The target is glutathione S-transferase.

Target sequence: MRGWHGAAAPPGRDTSVRTLETTMAGKPKLHYFNGRGRMESIRWLLAAAGVEFEEKFIETPEDWDKLRSDGHLMFQQVPMVEIDGMKMVQTRAILNYIATKYNLYGKDIKERALIDMYTEGIADLSEMIIVLPLCPPDQKEAKIALIKERTTDRYLPVFEKVLKSHGQDYLVGNRLSKADIHLVELLYYVEEIDPSLLANFPLLKALKTRISNLPTVKKFLQPGSQRKPPIDEKSLEQAKKIFRMK

Starting minibinder sequence: SSSDEANFAMIEAISDALDDLEKTNPDIGIFLTLFLVWFLMFYGGGGHDFANPDFYDSPFFQDKFDYFLGDLFGPSPEDVAEFRREFRKVVRSV

Co-folded model of the target and the binder:
């Protein structure tokens, strides 16, 4: 793969300037609803990488119309992230770009494959938990029971075993990757449901503490940060307005 | 664009019909409203032809309907079938 820099700048300017100016353009800018959804993992990853970012929230139908009409929203989808002169869509593509850029994606193809495999599993359970507030009240208890069962019987034992198998501080390659960041994000979601779910997973608890105490993550965990709370009734009503439902 | 206007009009009409359904069948009405919000939040930007009633019978839409009911809630097949029938009635009514 050619380097992250483009062709050399014209002779009238320093050749290093053309690439650095392009790659050093402003902070990433996140376009999404004011909620977790599919953007929250991107917020976690940027924050863990120590990257300051701006957000432009879609809060009204007019906000949504404008974003779509500007012609920059591939597939007419959010999340969209403005980063390094690109307007990227697709959560997985965005996460992989950020992880590559900030050296959070393993040292080689084998480590990257493990990171992808773990991250996909983490994402499956995370999605179930993120949408739980949308469950009708009369079915919520049964859904919580299902999530608890999958958490303790299917997902957490796998990651506990991975950590036990090599005895290292991180899931892959004895170094921080996006897999660790998203596993810890998941563990916070699990605690929102029931902190006792972590009781039999001492290595996961240690990982959670370790990642949470990284200066960048610790800042992101503070009240008033850009980390979003779960969906509540107010945010549900706002979503209805954005899509012109009542 | 005019196609966007038609899509929003259809979504608004479905939402209104679900509100009416909630008056006579509150559990189903509330659930289908929550499904629609969820679908729009996750897939509403996908360029779908919401104004076309056939979209709601498409394999894509039905797959998300079944995912929301089956994977997120775990209800009986009978409940899923009833919710699907009621949603189809709503779409046909608008």
């Amino acid at each position: 793969m050619r380097g992250w820099h483009g062709a050399a700048a014209p002779p009238g300017r320093d050749t290093s300037v053309r690439t650095l100016e392009t790659t050093m353009a402003g902070k990433p800018k996140l376009h999404y609803f004011n909620g977790r959804g599919r953007m929250e993992s991107i917020r976690w990853l940027l924050a863990a990488a120590g990257v300051e970012f701006e957000e432009k929230f879609i809060e009204t139908p007019e906000d949504w119309d404008k974003l779509r009409s500007d012609g920059h929203l591939m597939f007419q989808q959010v999340p969209m992230v403005e980063i390094d002169g690109m307007k990227m869509v697709q959560t997985r593509a965005i996460l992989n770009y950020i992880a590559t850029k900030y050296n959070l994606y393993g040292k080689d193809i084998k480590e990257r494959a493990l990171i992808d495999m773990y991250t996909e599993g983490i994402a499956d359970l995370s999605e179930m938990i993120i949408v739980l507030p949308l469950c009708p009240p009369d079915q919520k208890e049964a859904k919580i029971a299902l999530i608890k069962e999958r958490t303790t019987d299917r997902y957490l034992p796998v990651f506990e075993k991975v950590l036990k198998s090599h005895g290292q501080d991180y899931l892959v390659g004895n170094r921080l990757s996006k897999a660790d960041i998203h596993l810890v994000e998941l563990l916070y979601y699990v605690e929102e449901i029931d902190p006792s779910l972590l009781a039999n997973f001492p290595l996961l608890k240690a990982l959670k503490t370790r990642i949470s105490n990284l200066p960048t993550v610790k800042k992101f965990l503070q009240p008033g940060s850009q980390r979003k709370p779960p969906i509540d009734e107010k945010s549900l009503e706002q979503a209805k307005k954005i899509f012109r439902m009542k | 664009s005019s196609s966007d206007e038609a899509n929003f009009a259809m979504i608004e009409a479905i939402s209104d019909a679900l509100d009416d359904l909630e008056k006579t069948n509150p559990d189903i009405g509330i659930f289908l409203t929550l499904f629609l919000v969820w679908f729009l939040m996750f897939y509403g930007g996908g360029g779908h032809d919401f104004a076309n009633p056939d979209f709601y019978d498409s394999p894509f839409f039905q797959d998300k309907f079944d995912y929301f009911l089956g994977d997120l809630f775990g209800p009986s097949p009978e409940d899923v079938a009833e919710f699907r029938r009621e949603f189809r009635k709503v779409v046909r009514s608008v």

All structures and binding effects here are model predictions, and experiments might show otherwise.

The first mutant carries F8M, in the binder's first helix. F8 has no contacts to assign, since the starting design cannot be placed reliably on the target. Predicted binding is essentially unchanged. With methionine, another large hydrophobic residue, the placement stays uncertain, and the starting design remains the incumbent, the best so far.

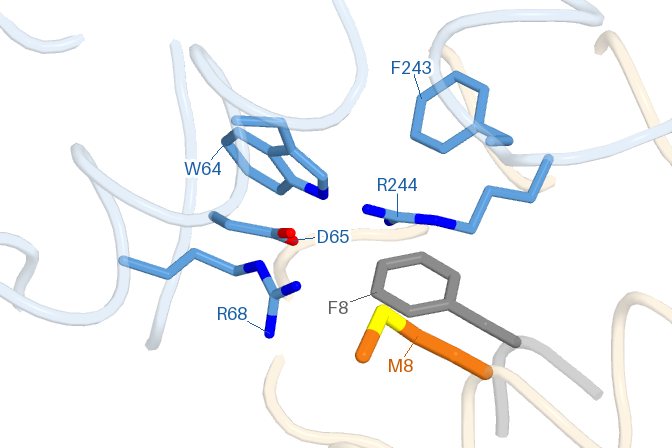
F8M near target W64, D65, R68, F243 and R244, with the old side chain gray, the new one orange and target residues blue. In every panel, a dashed line is a polar contact in that particular model; only those that persist from model to model count as bonds in the text.

F8N replaces the same phenylalanine with a small polar amide. The modelled interaction gets stronger, and this mutant becomes the incumbent. The binder now takes a defined position, with N8 hydrogen bonding to target R68 and resting against target R244. A site flanked by arginines probably suits a compact hydrogen bond acceptor better than a greasy side chain.

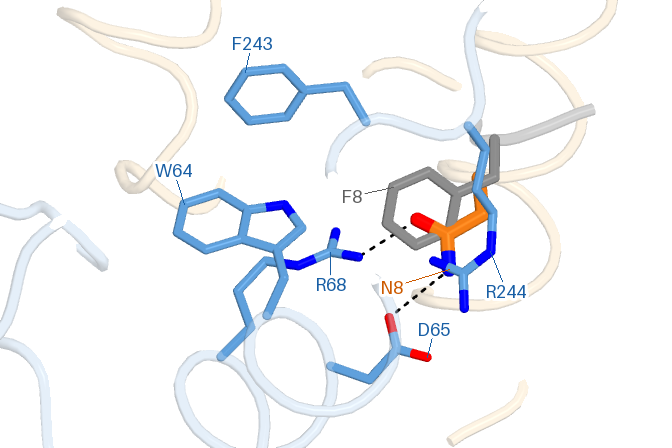
F8N beside target W64, D65, R68, F243 and R244.

In the second helix, binder D27 lies near the target's D138, which is also negative. The swap D27R brings a predicted gain and is kept. R27 forms a salt bridge with D138, and binder F31 also meets that aspartate, though binder Y67 loses a hydrogen bond to target E127. Turning repulsion into attraction is the likely benefit.

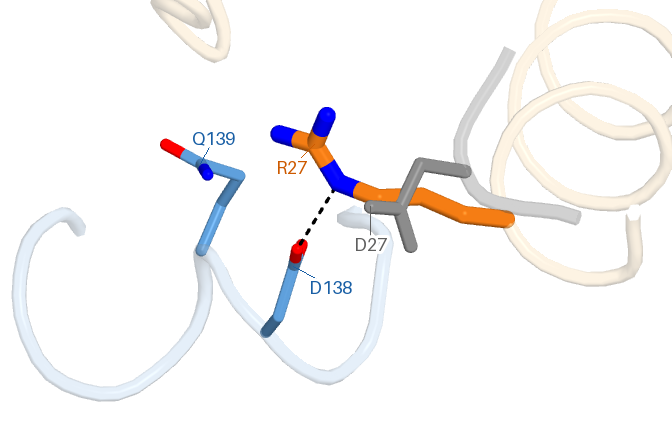
D27R with target D138 and Q139.

P75Y puts an aromatic ring in a binder loop, where proline only grazes target Q139. The modelled interaction weakens, so proline stays. Y75 does lie against Q139, but binder F31 loses touch with target D138 and Q139, and binder W38 with target L134. Binder L72 newly reaches target E127. The rings of Y75 and F31 may be competing for one patch.

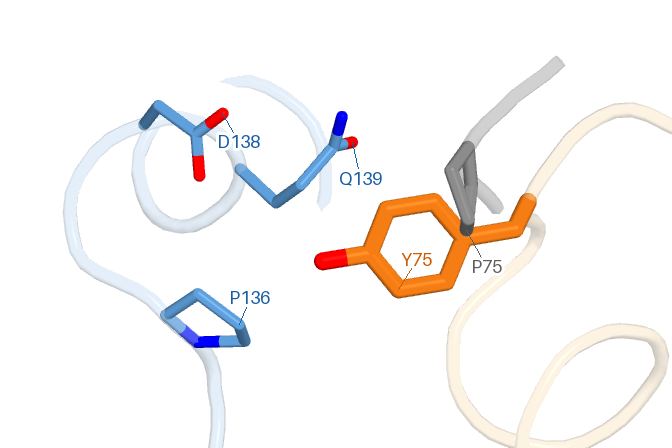
P75Y with target P136, D138 and Q139.

F31A trims the second-helix phenylalanine that covers target P136, D138 and Q139. The result is a predicted gain and a new incumbent. A31 keeps only the contact with P136, while binder F68 now meets target L134. A bulky hydrophobic ring may be a poor neighbor for aspartate and glutamine, which prefer water or polar partners, so touching less can help.

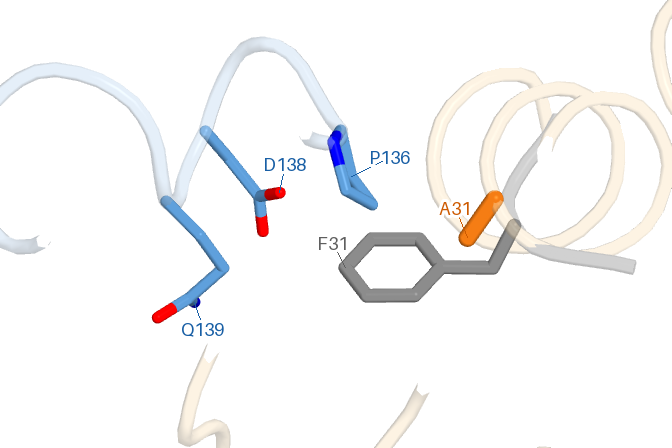
F31A facing target P136, D138 and Q139.

Next, R27M removes the charge from the binder arginine that pairs with target D138. Predicted binding falls, and arginine is retained. M27 still lies against D138 but cannot form the salt bridge, and a new hydrogen bond from binder S15 to the backbone of target K246 does not compensate. This suggests that positive charge matters here, beyond merely removing the original aspartate.

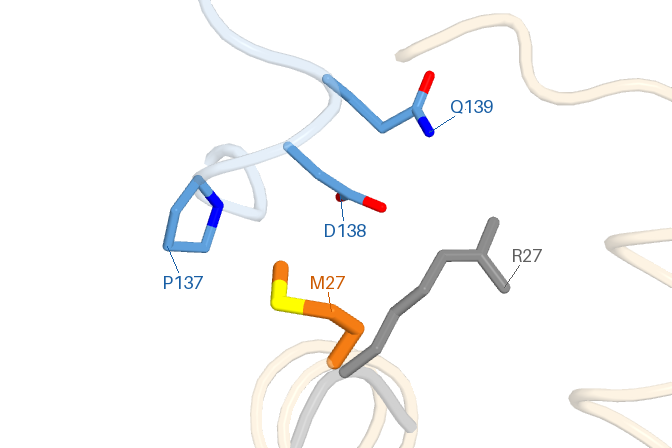
R27M near target P137, D138 and Q139.

E12D shortens a first-helix glutamate that just brushes target R244. This mutant shows a predicted loss and is dropped. D12 touches R244 just as lightly, and binder S15 gains a hydrogen bond to the backbone of target K246, so the contacts do not explain the result. Aspartate's lower tendency to form helices is one possibility.

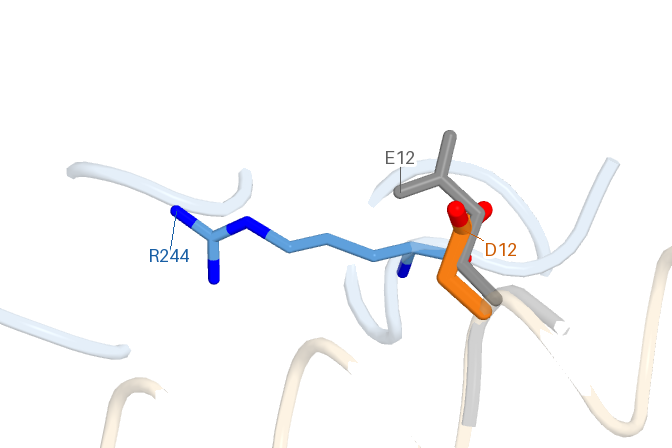
E12D beside target R244.

Binder G46 sits in a loop, in faint contact with target F75 and Q76. With G46F, the modelled interaction is about as strong as before, and the incumbent stands. The ring settles against target Q77, apparently adding little by covering a polar side chain.

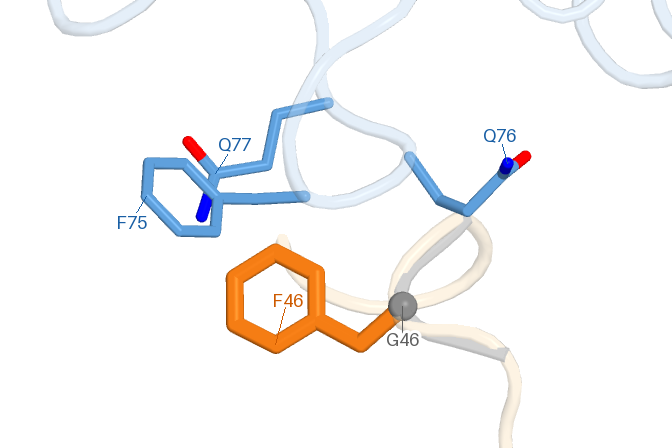
G46F with target F75, Q76 and Q77.

F42N changes a second-helix residue that leans on target R38 and V131. The modelled interaction strengthens, and the swap is carried forward. N42 hydrogen bonds to R38, and binder M41 gains contact with target F33, while binder L34 leaves target P136. As at position 8, an amide seems a better partner than phenylalanine for a nearby target arginine.

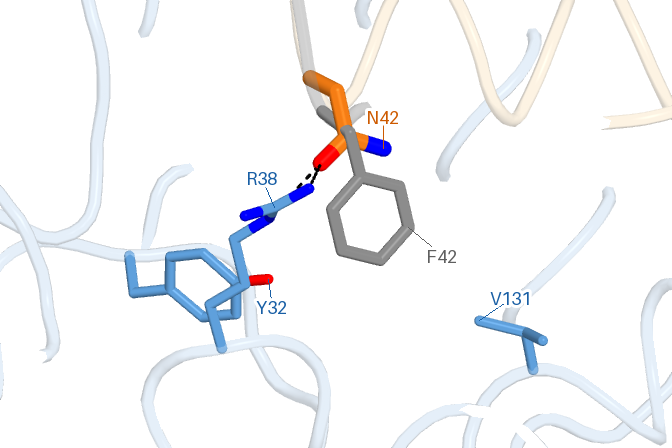
F42N among target Y32, R38 and V131.

On the same helix, L34K puts a charge where leucine contacts target L134 and L236. There is no clear predicted change, so leucine stays. K34 keeps L134, gives up L236 and hydrogen bonds to the backbone of target P133 and C135. These bonds, along with shifts elsewhere, may roughly offset the lost hydrophobic contact and the cost of taking lysine partly out of water.

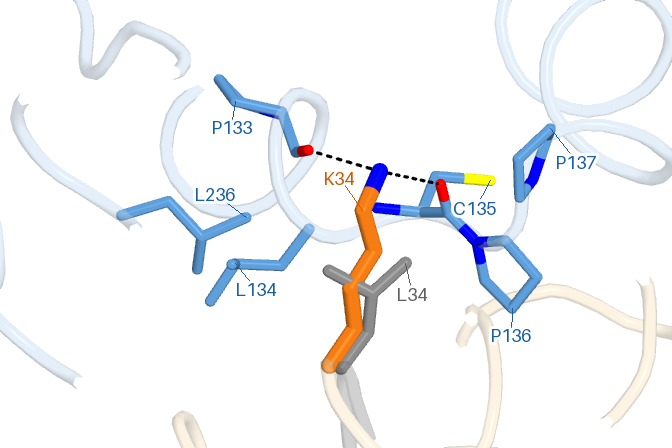
L34K with target P133, L134, C135, P136, P137 and L236.

N8D makes an acid of the binder asparagine resting on target R244. Predicted binding holds level, and N8 is kept. D8 forms salt bridges with target R68 and R244, but it also sits near the negative D65 of the target. Binder D4 loses its own bridge to R68, and binder S15 and L40 lose contacts with target M245. The gains and costs appear to cancel.

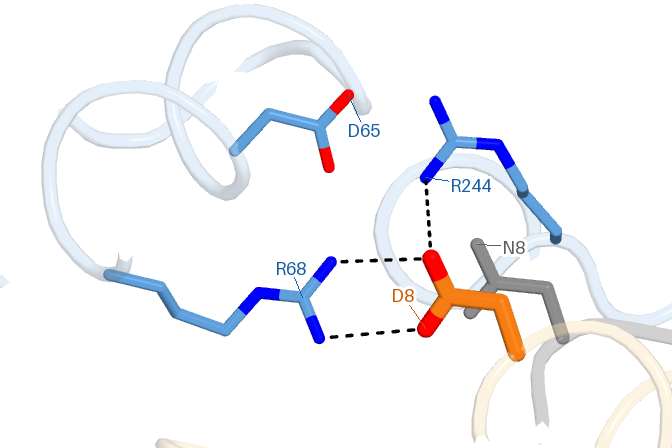
N8D near target D65, R68 and R244.

E5S alters a first-helix glutamate with no lasting target contact. The modelled interaction hardly moves, leaving the incumbent in place. Serine finds no steady partner either, as expected for a position outside the interface.

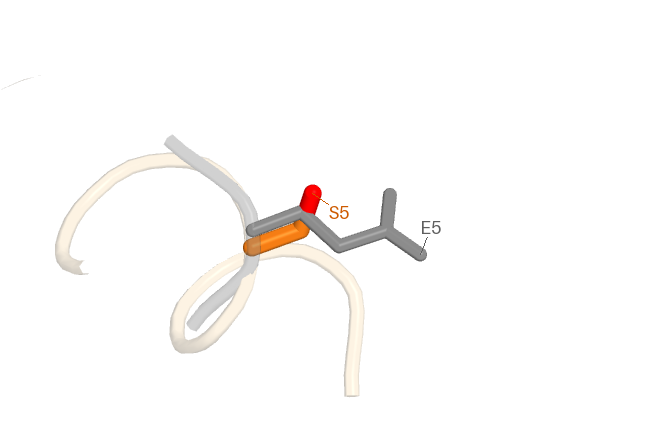
E5S, with no target residue close enough to draw.

Its neighbor, binder D4, forms a salt bridge with target R68. Lengthening it with D4E gives neither a predicted gain nor a loss, and the swap is not adopted. E4 makes the same bridge, suggesting that the flexible arginine accommodates either reach.

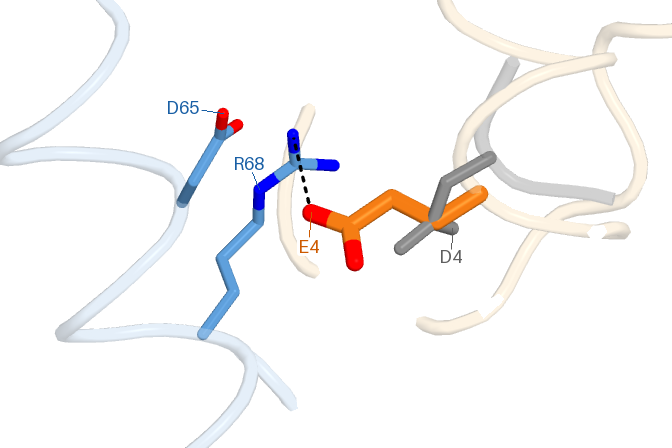
D4E with target D65 and R68.

D4S instead takes away the charge that pairs with target R68. Again predicted binding is about the same, and D4 remains. S4 only skims R68 and binder S15 loses its hydrogen bond to target M245, but binder N8 now hydrogen bonds to the arginine. That substitute partner may be why the salt bridge is dispensable.

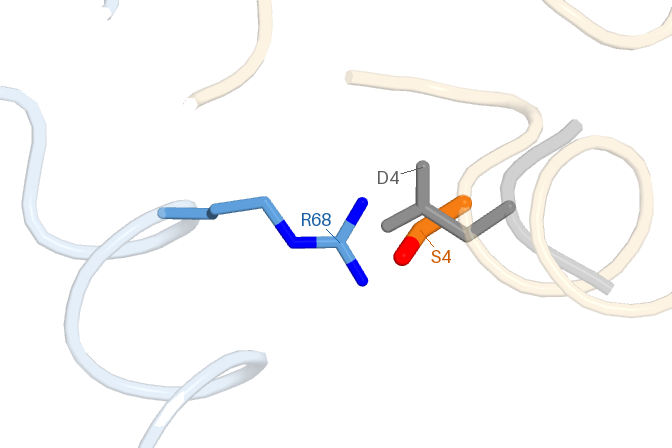
D4S beside target R68.

G46Q returns to the binder's loop glycine, which in this incumbent lightly touches target R68 and Q76. A predicted loss follows, and glycine is retained. Q46 makes only glancing contact with target F75, Q76 and Q77, while the links from binder D4 to target R68 and binder Y67 to target E127 disappear. Since phenylalanine was tolerated earlier, size alone is an unlikely cause; glutamine may disturb the loop without gaining any packing in return.

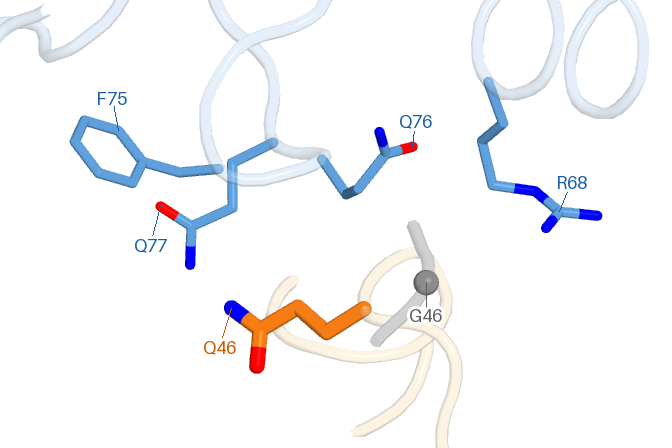
G46Q near target R68, F75, Q76 and Q77.

L40F enlarges a second-helix leucine nestled against target F243 and M245. The modelled strength stays much the same, as does the incumbent. F40 touches the same two residues, so this hydrophobic patch seems to accept either an aliphatic or an aromatic partner.

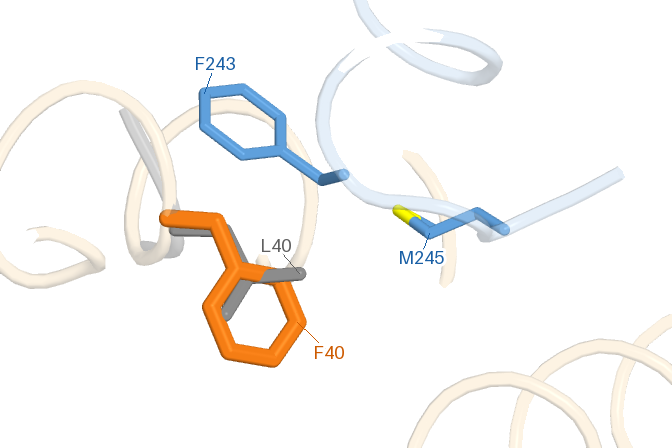
L40F against target F243 and M245.

In the first helix, S15L replaces a serine that touches target M245 and hydrogen bonds to its backbone. The modelled interaction gets much weaker, and the mutant is set aside. L15 lies against target F243 and R244 instead, with a backbone hydrogen bond to R244. The surroundings rearrange: binder D16 and D19 form salt bridges with R244, binder N8 moves from R244 to M245, and binder L36 and D4 lose M245 and target R68 respectively. Serine's small hydroxyl probably holds the target's C-terminal tail in an alignment that leucine cannot support.

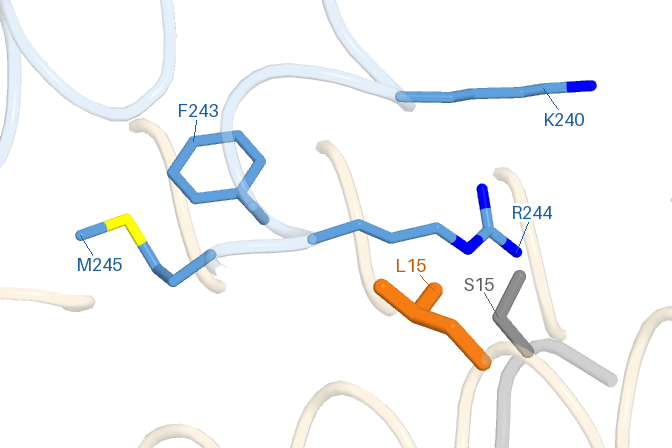
S15L with target K240, F243, R244 and M245.

P75Y is now made on the current incumbent, whose loop proline rests against target Q139. The predicted gain is large, and the swap is kept. Y75 spreads over target P136, D138 and Q139 and hydrogen bonds to D138. Binder L34 regains target P136 and binder N42 adds a backbone hydrogen bond to target Q77, although binder Y67 and F68 lose target E127 and L134 respectively.

The same swap gave a predicted loss before F31A and F42N were in place. F31A plausibly cleared room, since F31 covered the same three target residues and, unlike tyrosine, had no hydroxyl to offer D138. No mutant separates that effect from the influence of F42N, however.

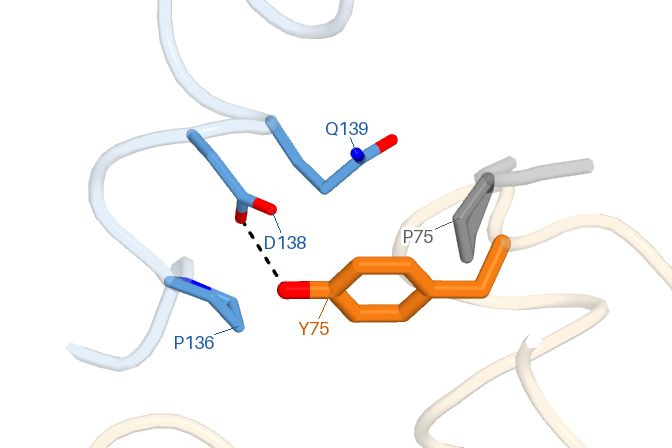
P75Y in the later design, with target P136, D138 and Q139.

The best design overall combines F8N, D27R, F31A, F42N and P75Y. It has a confidently modelled interface and a large predicted gain over the start.

Final sequence: SSSDEANNAMIEAISDALDDLEKTNPRIGIALTLFLVWFLMNYGGGGHDFANPDFYDSPFFQDKFDYFLGDLFGYSPEDVAEFRREFRKVVRSV

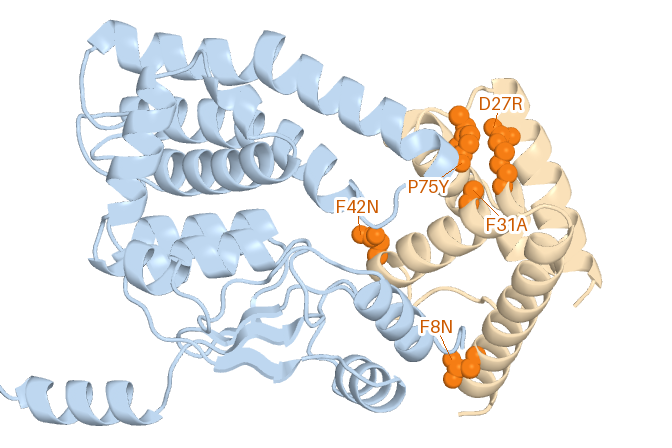
The whole complex, with the target pale blue, the binder pale orange and the side chains that differ from the start as orange spheres.

The predictions favor a binder with a hydrophobic center and well-matched polar edges. In the center, binder L34, W38, L72 and F73 cover the target surface formed by V131, L134 and P136, while binder L36, V37, L40 and M41 cover the one formed by F33, L236, F243 and M245. Of these binder positions, only 34 and 40 were varied, and each tolerated its swap.

Around target D138, the preferred combination is a positive charge at binder position 27, a small side chain at 31 and tyrosine at 75. Near the target's arginines, compact polar residues at 8 and 42 fare better than phenylalanine, and position 15 favors a serine bonded to the backbone of the target's tail. Binder positions 4 and 5 are forgiving. The predictions argue against leucine at 15, aspartate or methionine at 27, aspartate at 12, glutamine at 46, and probably tyrosine at 75 while a bulky ring still occupies 31.